Designing an antibody against a Parcubacteria cytidine deaminase

The target is a cytidine deaminase from the Parcubacteria group, a member of the enzyme family that converts cytidine to uridine.

Target sequence: MLPDSYAVILAARAMEATKKAYAPYSNFPVGAAVAHTSKIAIGCNVENQSFGLTMCAERVAIYSAITTGWLNKTTKITALAVYAVNQDYVKPCGACLQVISEFADENTVILLMDRSNGPIKQLKFADLLPQAFSLE

The binder is an antibody Fv, with residues numbered sequentially along each chain.

Starting design: VH: QVQLVQSGAEVKKPGSSVKVSCKASGGIFSRYILSWVRQAPGQGLEWMGRIILFYDAANYAQKFQGRVTITADKSTSTAYMELSSLRSEDTAVYYCARDATGKPESPGTLDYWGQGTLVTVSS VL: DIQMTQSPSSVSASVGDRVTITCRASQGISNRLAWYQQTPGKAPKLLIYAADKLQSGVPSRFSGSGSGTDFTLTISSLQPEDFATYYCQQTYSVPLTFGPGTKVDIK

Backbone model:
């Protein structure tokens, strides 16, 4: 599991990213922060009137990390934090888990936060999508 | 057109749980936002929570947090609301209703409603 | 949470009358206000969204107005099928909240 100071930094970045969310169709702002060691990218959800075109915060963060140049198939995600405003410990959806799996390994950690600054919940990515790592 | 068909009336004892179903047709279920709203006899409307199918995420009103669970099965286009630790004051008609996300300025508005499910909680 | 109130709680009216129902939010909600009609034994039916926009299939005798905290539903000429209970609902933020309702009865 990750040191508390590292987890707190990522959690804060994910929570701050919610302020930029474009979620007029659900009123469900979400923020995410993805990291490889000290490198961090953030994302927020961007909704569309045609809801199938909506992009989740986790995927925006990953796409930004790739475009910025530090995330690729050989640099694995150390951690990904996700937070939904006024919600407790919301997990990535199935589509986001699938995208995360392209850049995850057995050490990748998912960080979840509650609305009341309670303990940061740390989950191994492999526990959320176990089939992705059993076929090495 | 969009239709929401709910399960039938139920009679429950205090302390038990009830699970009401809402089967959707006439649209793309994975894009729905579905709310659950209840109405006690002779009373007004009370929003309980919703599920946002695209995100696989549920939101609950504070009053029901810890007692209500809203889920869905995309393979059957069916949403579920489960209310636990039932009390006599939970006697109500329970509605599922779809959020009108397809028009500007309509999000949060409930444009299609199920027929309602009466849940009676009595000894 | 945003509290919604309605006035009056009930009104007796005759066919052909103009009926006005008001709704107030405990804080500013811009135009994020919907109106519903409910006849006894039936689910609510959406009439107005975004304070003043008429839902498809709703007769033009129904109209809505207002923004911020104060909103009005008007029925310009009451018809026999309009005897029902009317609810406002804020759509501004979760939790979504309803007004207590206004019952429109035959005089």
């Amino acid at each position: 599991m990750l040191p508390d100071s590292y987890a707190v930094i990522l959690a804060a970045r994910a929570m701050e990213a919610t302020k930029k969310a474009y979620a007029p169709y659900s009123n469900f702002p979400v923020g995410a922060a993805v990291a490889h060691t000290s490198k961090i990218a953030i994302g927020c959800n961007v909704e569309n009137q045609s809801f199938g075109l909506t992009m989740c915060a986790e995927r925006v963060a990953i796409y930004s990390a790739i475009t910025t140049g530090w995330l690729n198939k050989t640099t694995k995600i150390t951690a990904l934090a996700v937070y939904a405003v006024n919600q407790d410990y919301v997990k990535p959806c199935g589509a986001c888990l699938q995208v995360i799996s392209e850049f995850a390994d057995e050490n990748t950690v998912i960080l979840l936060m509650d609305r009341s600054n309670g303990p940061i919940k740390q989950l191994k990515f492999a526990d959320l999508l176990p089939q992705a790592f059993s076929l090495e | 057109q969009v239709q929401l068909v709910q399960s039938g009336a139920e009679v429950k004892k205090p302390g038990s749980s009830v699970k009401v179903s809402c089967k959707a047709s006439g649209g793309i279920f994975s894009r729905y936002i579905l709310s659950w709203v209840r109405q006690a006899p002779g009373q007004g409307l009370e929003w309980m929570g919703r599920i946002i199918l695209f995100y696989d995420a549920a939101n609950y009103a504070q009053k029901f947090q810890g007692r209500v669970t809203i889920t869905a099965d995309k393979s059957t286009s069916t949403a579920y609301m489960e209310l636990s630790s039932l009390r006599s004051e939970d006697t109500a008609v329970y509605y599922c209703a779809r959020d009108a996300t397809g028009k500007p300025e309509s999000p949060g508005t409930l444009d299609y409603w199920g027929q309602g499910t009466l849940v009676t909680v009595s000894s | 949470d945003i509290q919604m109130t309605q006035s009056p709680s009930s009104v007796s009216a005759s066919v052909g009358d103009r009926v006005t129902i008001t709704c107030r939010a405990s804080q500013g909600i811009s135009n994020r206000l919907a109106w519903y009609q409910q006849t006894p034994g039936k689910a609510p039916k959406l009439l107005i969204y975004a304070a003043d926009k008429l839902q498809s299939g709703v007769p033009s005798r129904f109209s809505g107005s207002g923004s911020g905290t104060d909103f009005t539903l008007t029925i310009s000429s009451l018809q026999p099928e309009d005897f029902a209970t009317y609810y406002c609902q804020q759509t501004y933020s979760v939790p979504l909240t309803f007004g207590p309702g206004t019952k429109v009865d035959i005089k």

The site on the target is mostly loops, including the stretch from Pro24 to Phe28, along with Asn45, Glu47, Gln49, Thr54, Cys56, Gln87 and Cys93. Helices contribute Phe51 and Gly52, among others. At the outset, the heavy-chain CDRs make nearly all the contacts. Each design below is made from the current lead, initially the starting sequence, and compared with it. All structures and binding outcomes here are computed, and none has been measured.

The first design is heavy-chain Y55F/G102V. Tyr55, in CDR-H2, lies against the target's Phe28, Glu47, Thr54 and Cys56 and hydrogen bonds to Asn45 and Glu47, while the backbone of Gly102, in CDR-H3, bonds to the target's Gln49. The pair is predicted to destabilize the complex severely, leaving no reliable binding geometry. Phenylalanine lacks the hydroxyl that suits those polar partners, and valine restricts a flexible backbone, so either could be responsible.

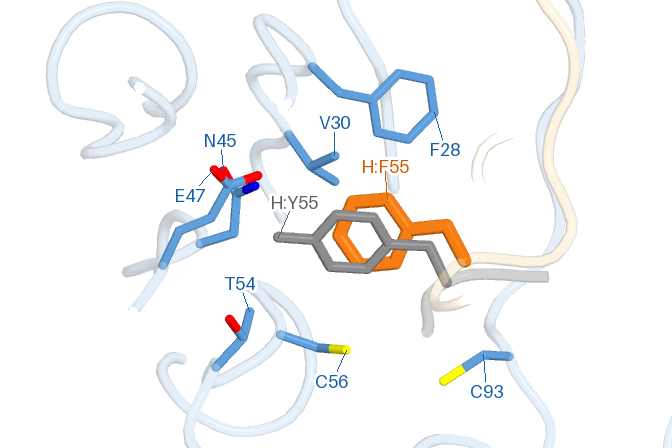
Heavy-chain Y55F near the target's Phe28, Asn45 and Glu47, with the old side chain gray, the new one orange and target residues blue. Only one of the repeated predictions is pictured each time, with dashes for its possible hydrogen bonds; only those that persist from model to model count as bonds in the text.

Heavy-chain F54T changes the neighboring CDR-H2 ring, which rests on the target's Phe51, Thr54 and Cys56. Predicted affinity is lower, and the antibody's placement becomes uncertain. Threonine is probably too small and polar to cover the surface that phenylalanine does.

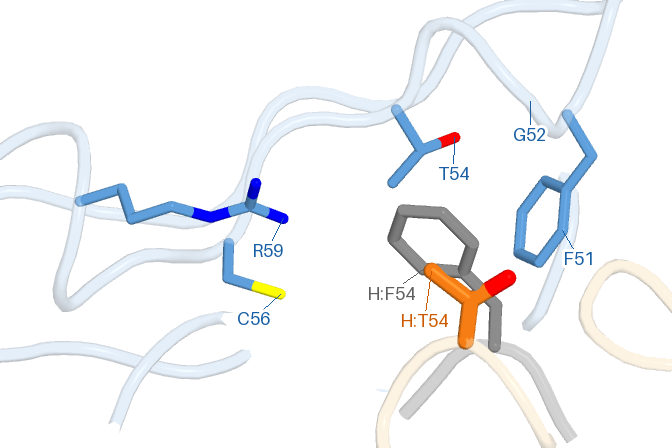
Heavy-chain F54T beside the target's Phe51, Thr54 and Cys56.

Heavy-chain I52V/Y55M alters Tyr55 together with Ile52, which touches the target's Phe28 and Phe51. The modelled interface deteriorates sharply, and its contacts can no longer be assigned with confidence. Valine shortens the reach toward the target's rings, and methionine offers neither a ring nor a hydroxyl. Both losses may matter.

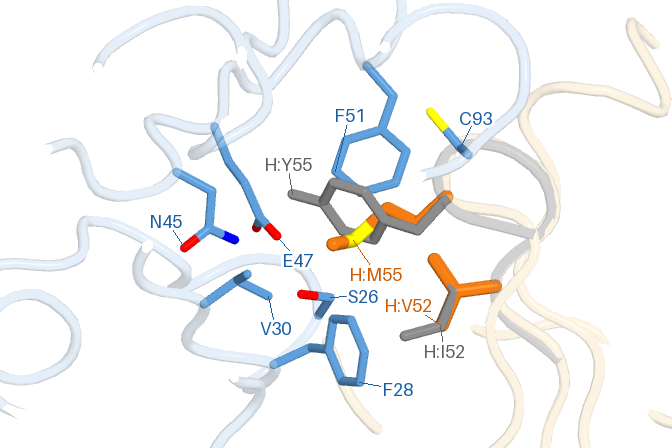
Heavy-chain I52V/Y55M, overlaid on the earlier design's pose, near the target's Phe28, Asn45, Glu47 and Phe51.

In heavy-chain R50K/A57T, both replacements fall in CDR-H2. Arg50 hydrogen bonds to the backbone of the target's Ser26, and Ala57 sits against its Phe28. This design is predicted to bind more weakly, with no dependable docking arrangement. Lysine keeps the charge but may miss arginine's bonding geometry, while branched threonine may crowd Phe28.

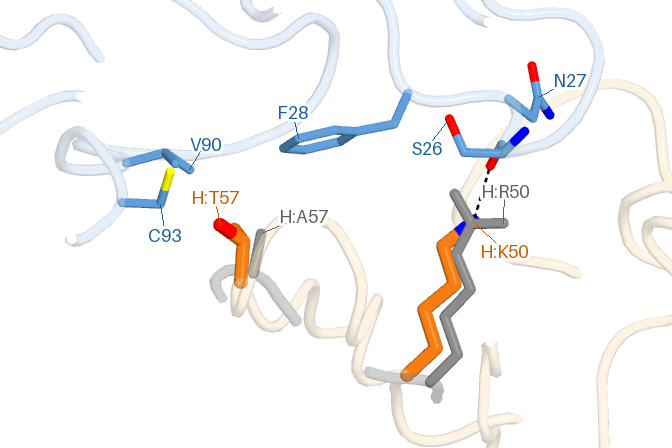
Heavy-chain R50K/A57T with the target's Ser26, Asn27 and Phe28.

Heavy-chain P107R replaces a CDR-H3 proline that contacts the target's Pro24 and Tyr25. It is predicted to stabilize the complex, and this design becomes the current lead. Arg107 keeps Tyr25 and trades Pro24 for Asn27, while heavy-chain Phe54 gains contact with the target's Gly52. A long side chain with a polar tip plausibly suits a loop that offers both a ring and an amide.

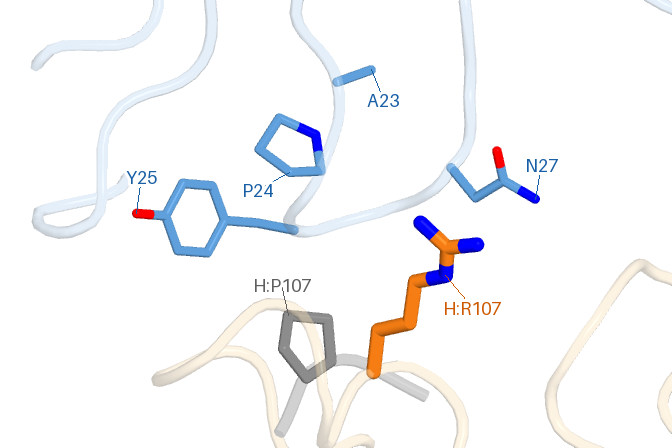
Heavy-chain P107R alongside the target's Pro24, Tyr25 and Asn27.

Next comes heavy-chain R31N/D99Q. Arg31, in CDR-H1, leans on the target's Phe51 and Gly52, whereas Asp99, in CDR-H3, has no consistent partner on the target. The modelled interface improves, and both replacements join Arg107 in the current lead. Asn31 retains the Phe51 contact and Gln99 hydrogen bonds to the backbone of the target's Tyr25, although heavy-chain Asn59 loses touch with Phe28. Glutamine is longer than aspartate and can donate a hydrogen bond, which may explain the gain, but its effect cannot be separated from that of Asn31.

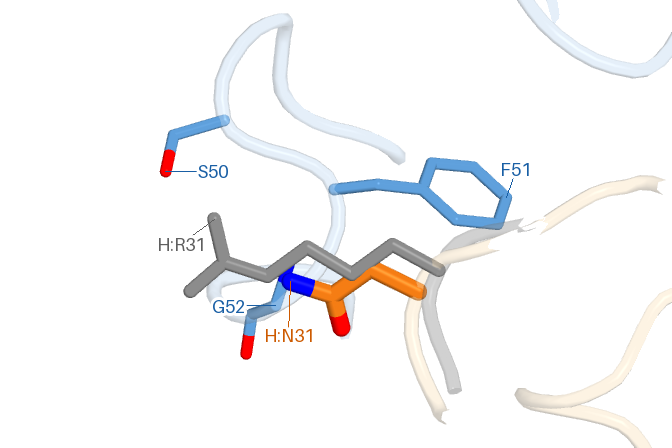
Heavy-chain R31N near the target's Ser50, Phe51 and Gly52.

Heavy-chain I28T/A58T works at the margins. Ile28, in CDR-H1, makes no lasting target contact, and Ala58, in CDR-H2, only grazes the target's Gln87. The combination is predicted to be damaging. Thr28 remains clear of the target and Thr58 still just brushes Gln87, so the contacts do not explain the decline.

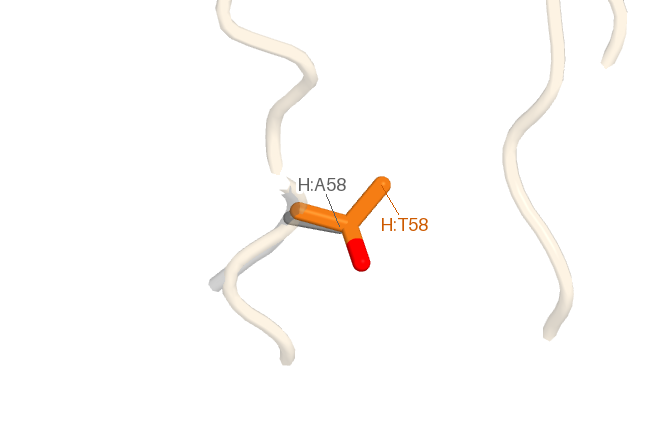
Heavy-chain A58T, with no target residue close enough to be drawn.

Heavy-chain F54H/Y55G changes the adjacent CDR-H2 rings together. In the current lead, Phe54 covers the target's Phe51, Gly52, Thr54 and Cys56, while Tyr55 lies along Phe28, Asn45, Thr54 and Cys56 and bonds to Asn45 and Glu47. Predicted affinity is far lower, and no trustworthy pose emerges. Histidine is smaller and more polar than phenylalanine, and glycine has no side chain, so much of the loop's fit is probably lost.

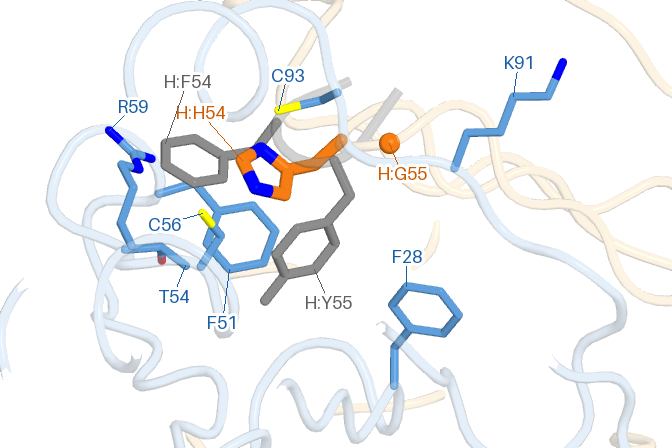
Heavy-chain F54H/Y55G among the target's Phe28, Phe51, Thr54 and Cys56.

With heavy-chain G102K/K103N, the changes are in CDR-H3. Gly102 now only skims the target's Tyr25 and Gln49, and Lys103 is similarly faint against Tyr25. The antibody is predicted to bind more weakly. Yet the Lys102 backbone bonds to Gln49, Asn103 still grazes Tyr25, and heavy-chain Tyr55 adds packing against Glu47. These contacts do not account for the result, though losing glycine's flexibility could carry a cost.

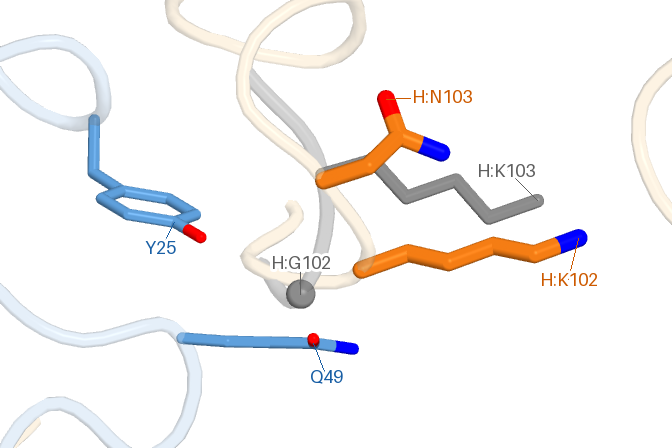
Heavy-chain G102K/K103N beside the target's Tyr25 and Gln49.

Heavy-chain N31R/Y32L restores the original arginine in CDR-H1 and changes its neighbor. Asn31 touches the target's Phe51, while Tyr32 has no stable target contact. Together the replacements are predicted to destabilize the complex. Arg31 meets Gly52 instead of Phe51, and heavy-chain Gln99 loses its bond to the Tyr25 backbone. Heavy-chain Asn59 regains Phe28 and Gly102 bonds to Gln49, apparently without making up the difference. The loops may have shifted, and either replacement could be the cause.

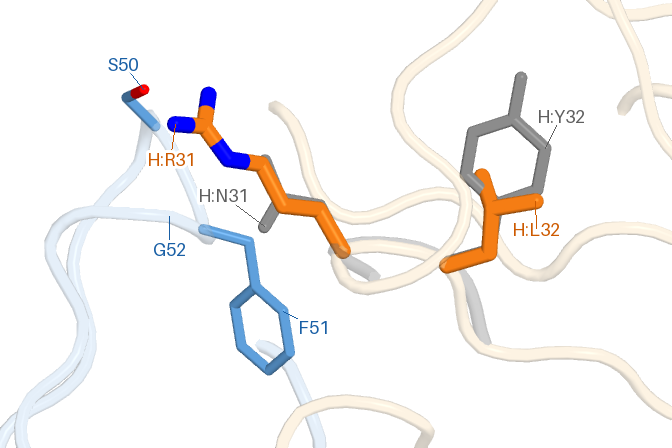
Heavy-chain N31R/Y32L near the target's Ser50, Phe51 and Gly52.

Heavy-chain I33V/A57L shrinks one side chain and enlarges another. Ile33, in CDR-H1, fits against the target's Ser26 and Phe51, and Ala57 against its Phe28. The pair is predicted to be highly damaging, and the binding mode is left unresolved. Valine may leave a gap, while leucine may be too bulky beside Phe28. Crowding would also fit the earlier Thr57 design, although neither tests that position alone.

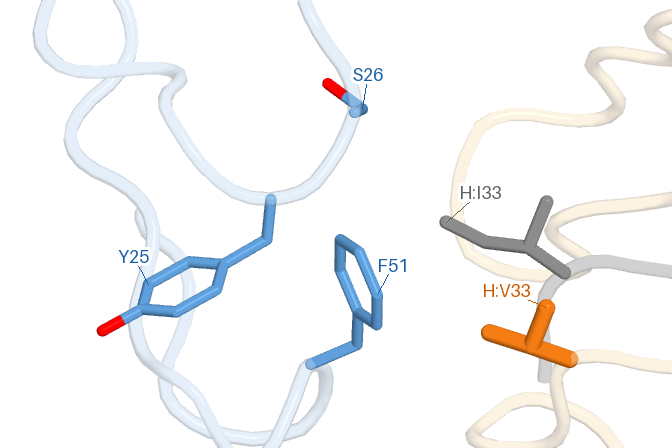
Heavy-chain I33V with the target's Tyr25, Ser26 and Phe51.

In heavy-chain N59L/P104F, the outgoing residues are Asn59, which hydrogen bonds to the target's Gln87, and Pro104, a CDR-H3 residue now resting on its Pro24 and Tyr25. Predicted affinity is essentially unchanged, and the current lead stays. Leu59 contacts Gln87 without the bond, and Phe104 keeps the proline's partners. Elsewhere in the heavy chain, Gln99 loses its Tyr25 bond and Arg107 its Asn27 contact. The larger nonpolar side chains may offset those losses.

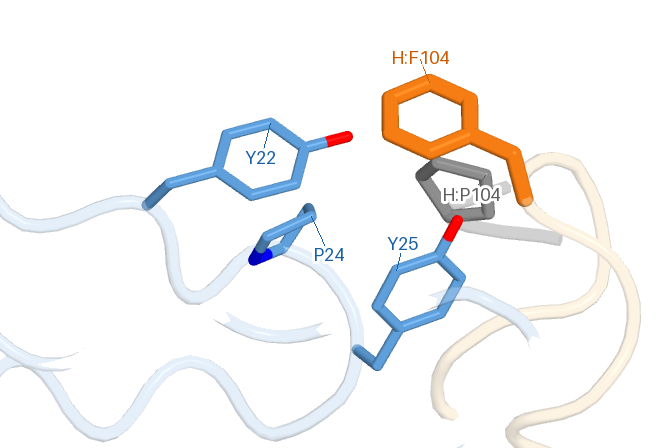
Heavy-chain P104F next to the target's Tyr22, Pro24 and Tyr25.

Light-chain D52S removes a negative charge from CDR-L2, where Asp52 does not regularly meet the target. The replacement is predicted to be tolerated, with no real gain, and is not carried forward. Ser52 also stays off the interface, which likely explains the indifference.

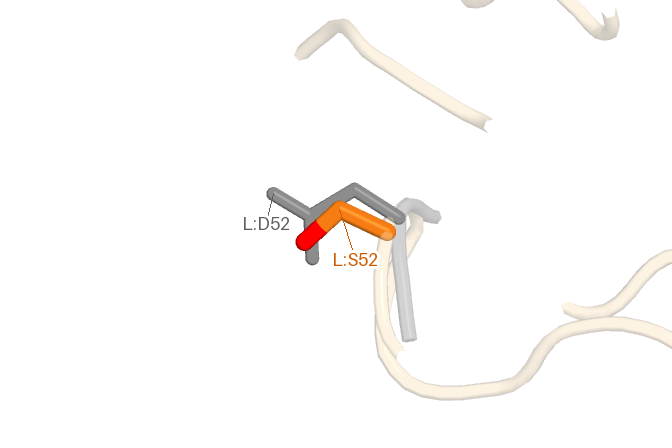
Light-chain D52S, with no target residue near enough to be drawn.

Heavy-chain T101M/S106L swaps small polar CDR-H3 residues for larger nonpolar ones. Neither Thr101 nor Ser106 holds a persistent target contact. This design is predicted to bind more tightly and takes over as the current lead. Met101 reaches the target's Phe51, while Leu106 has no steady partner there. Flexible, sulfur-containing methionine suits an aromatic face and is a plausible source of the gain, though leucine could help by shaping the loop.

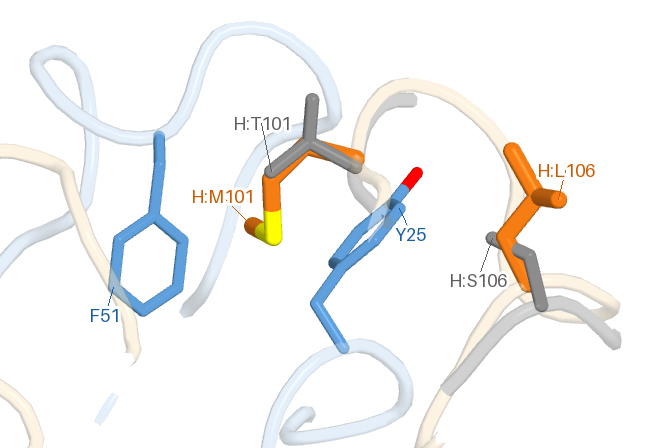
Heavy-chain T101M/S106L near the target's Tyr25 and Phe51.

Heavy-chain Y55G removes the tyrosine side chain alone. Tyr55 still nestles against the target's Phe28, Asn45, Thr54 and Cys56 and bonds to Asn45 and Glu47. The modelled interface deteriorates drastically, with no credible placement for the antibody. Losing this residue is therefore enough to undo the predicted complex, probably because it supplies both packing and polar bonds.

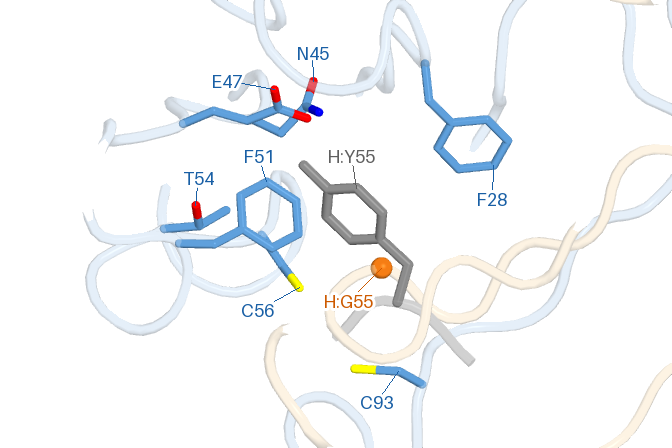
Heavy-chain Y55G, overlaid on the earlier design's pose, amid the target's Phe28, Asn45, Glu47, Thr54 and Cys56.

The best design overall carries heavy-chain R31N/D99Q/T101M/S106L/P107R. It is predicted to bind far more tightly than the starting antibody, with a confidently modelled interface.

Final design: VH: QVQLVQSGAEVKKPGSSVKVSCKASGGIFSNYILSWVRQAPGQGLEWMGRIILFYDAANYAQKFQGRVTITADKSTSTAYMELSSLRSEDTAVYYCARQAMGKPELRGTLDYWGQGTLVTVSS VL: DIQMTQSPSSVSASVGDRVTITCRASQGISNRLAWYQQTPGKAPKLLIYAADKLQSGVPSRFSGSGSGTDFTLTISSLQPEDFATYYCQQTYSVPLTFGPGTKVDIK

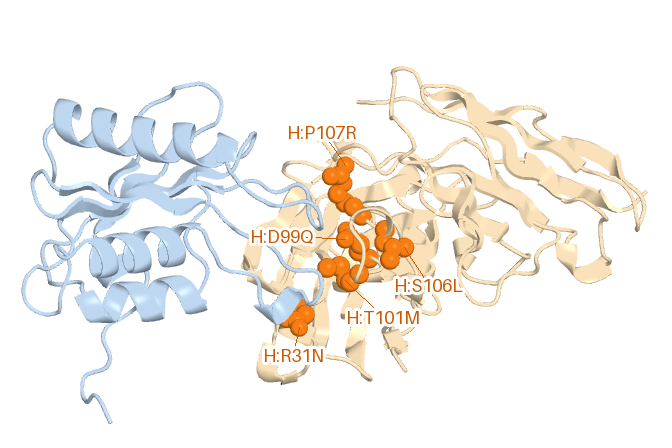
The whole final complex, with the target pale blue, the binder pale orange and side chains that differ from the start shown as orange spheres.

For this target, the predictions favor an intact aromatic pair in CDR-H2. Heavy-chain Tyr55 provides a ring against the target's Phe28, Thr54 and Cys56 and hydrogen bonds to Asn45 and Glu47, while Phe54 provides a broad nonpolar face toward Phe51. Around them, the predictions favor keeping heavy-chain Ile33 and Ile52 against Phe51, a small Ala57 beside Phe28 and Arg50 at the Ser26 backbone, though these were only changed in pairs. Heavy-chain Asp56, never varied, adds contact with the target's Cys93 and a bond to the Gly94 backbone.

The room for predicted improvement lies mainly in CDR-H3, with longer side chains that reach the target. Heavy-chain Arg107, along the target's Tyr25 and Asn27, has the clearest support. Gln99, an amide at the Tyr25 backbone, is favored together with Asn31, and Met101, a flexible nonpolar group on Phe51, together with Leu106. The changes to avoid are shrinking heavy-chain Phe54 or Tyr55 and, less certainly, dropping the tyrosine hydroxyl, trimming the isoleucines, enlarging Ala57 or replacing Gly102.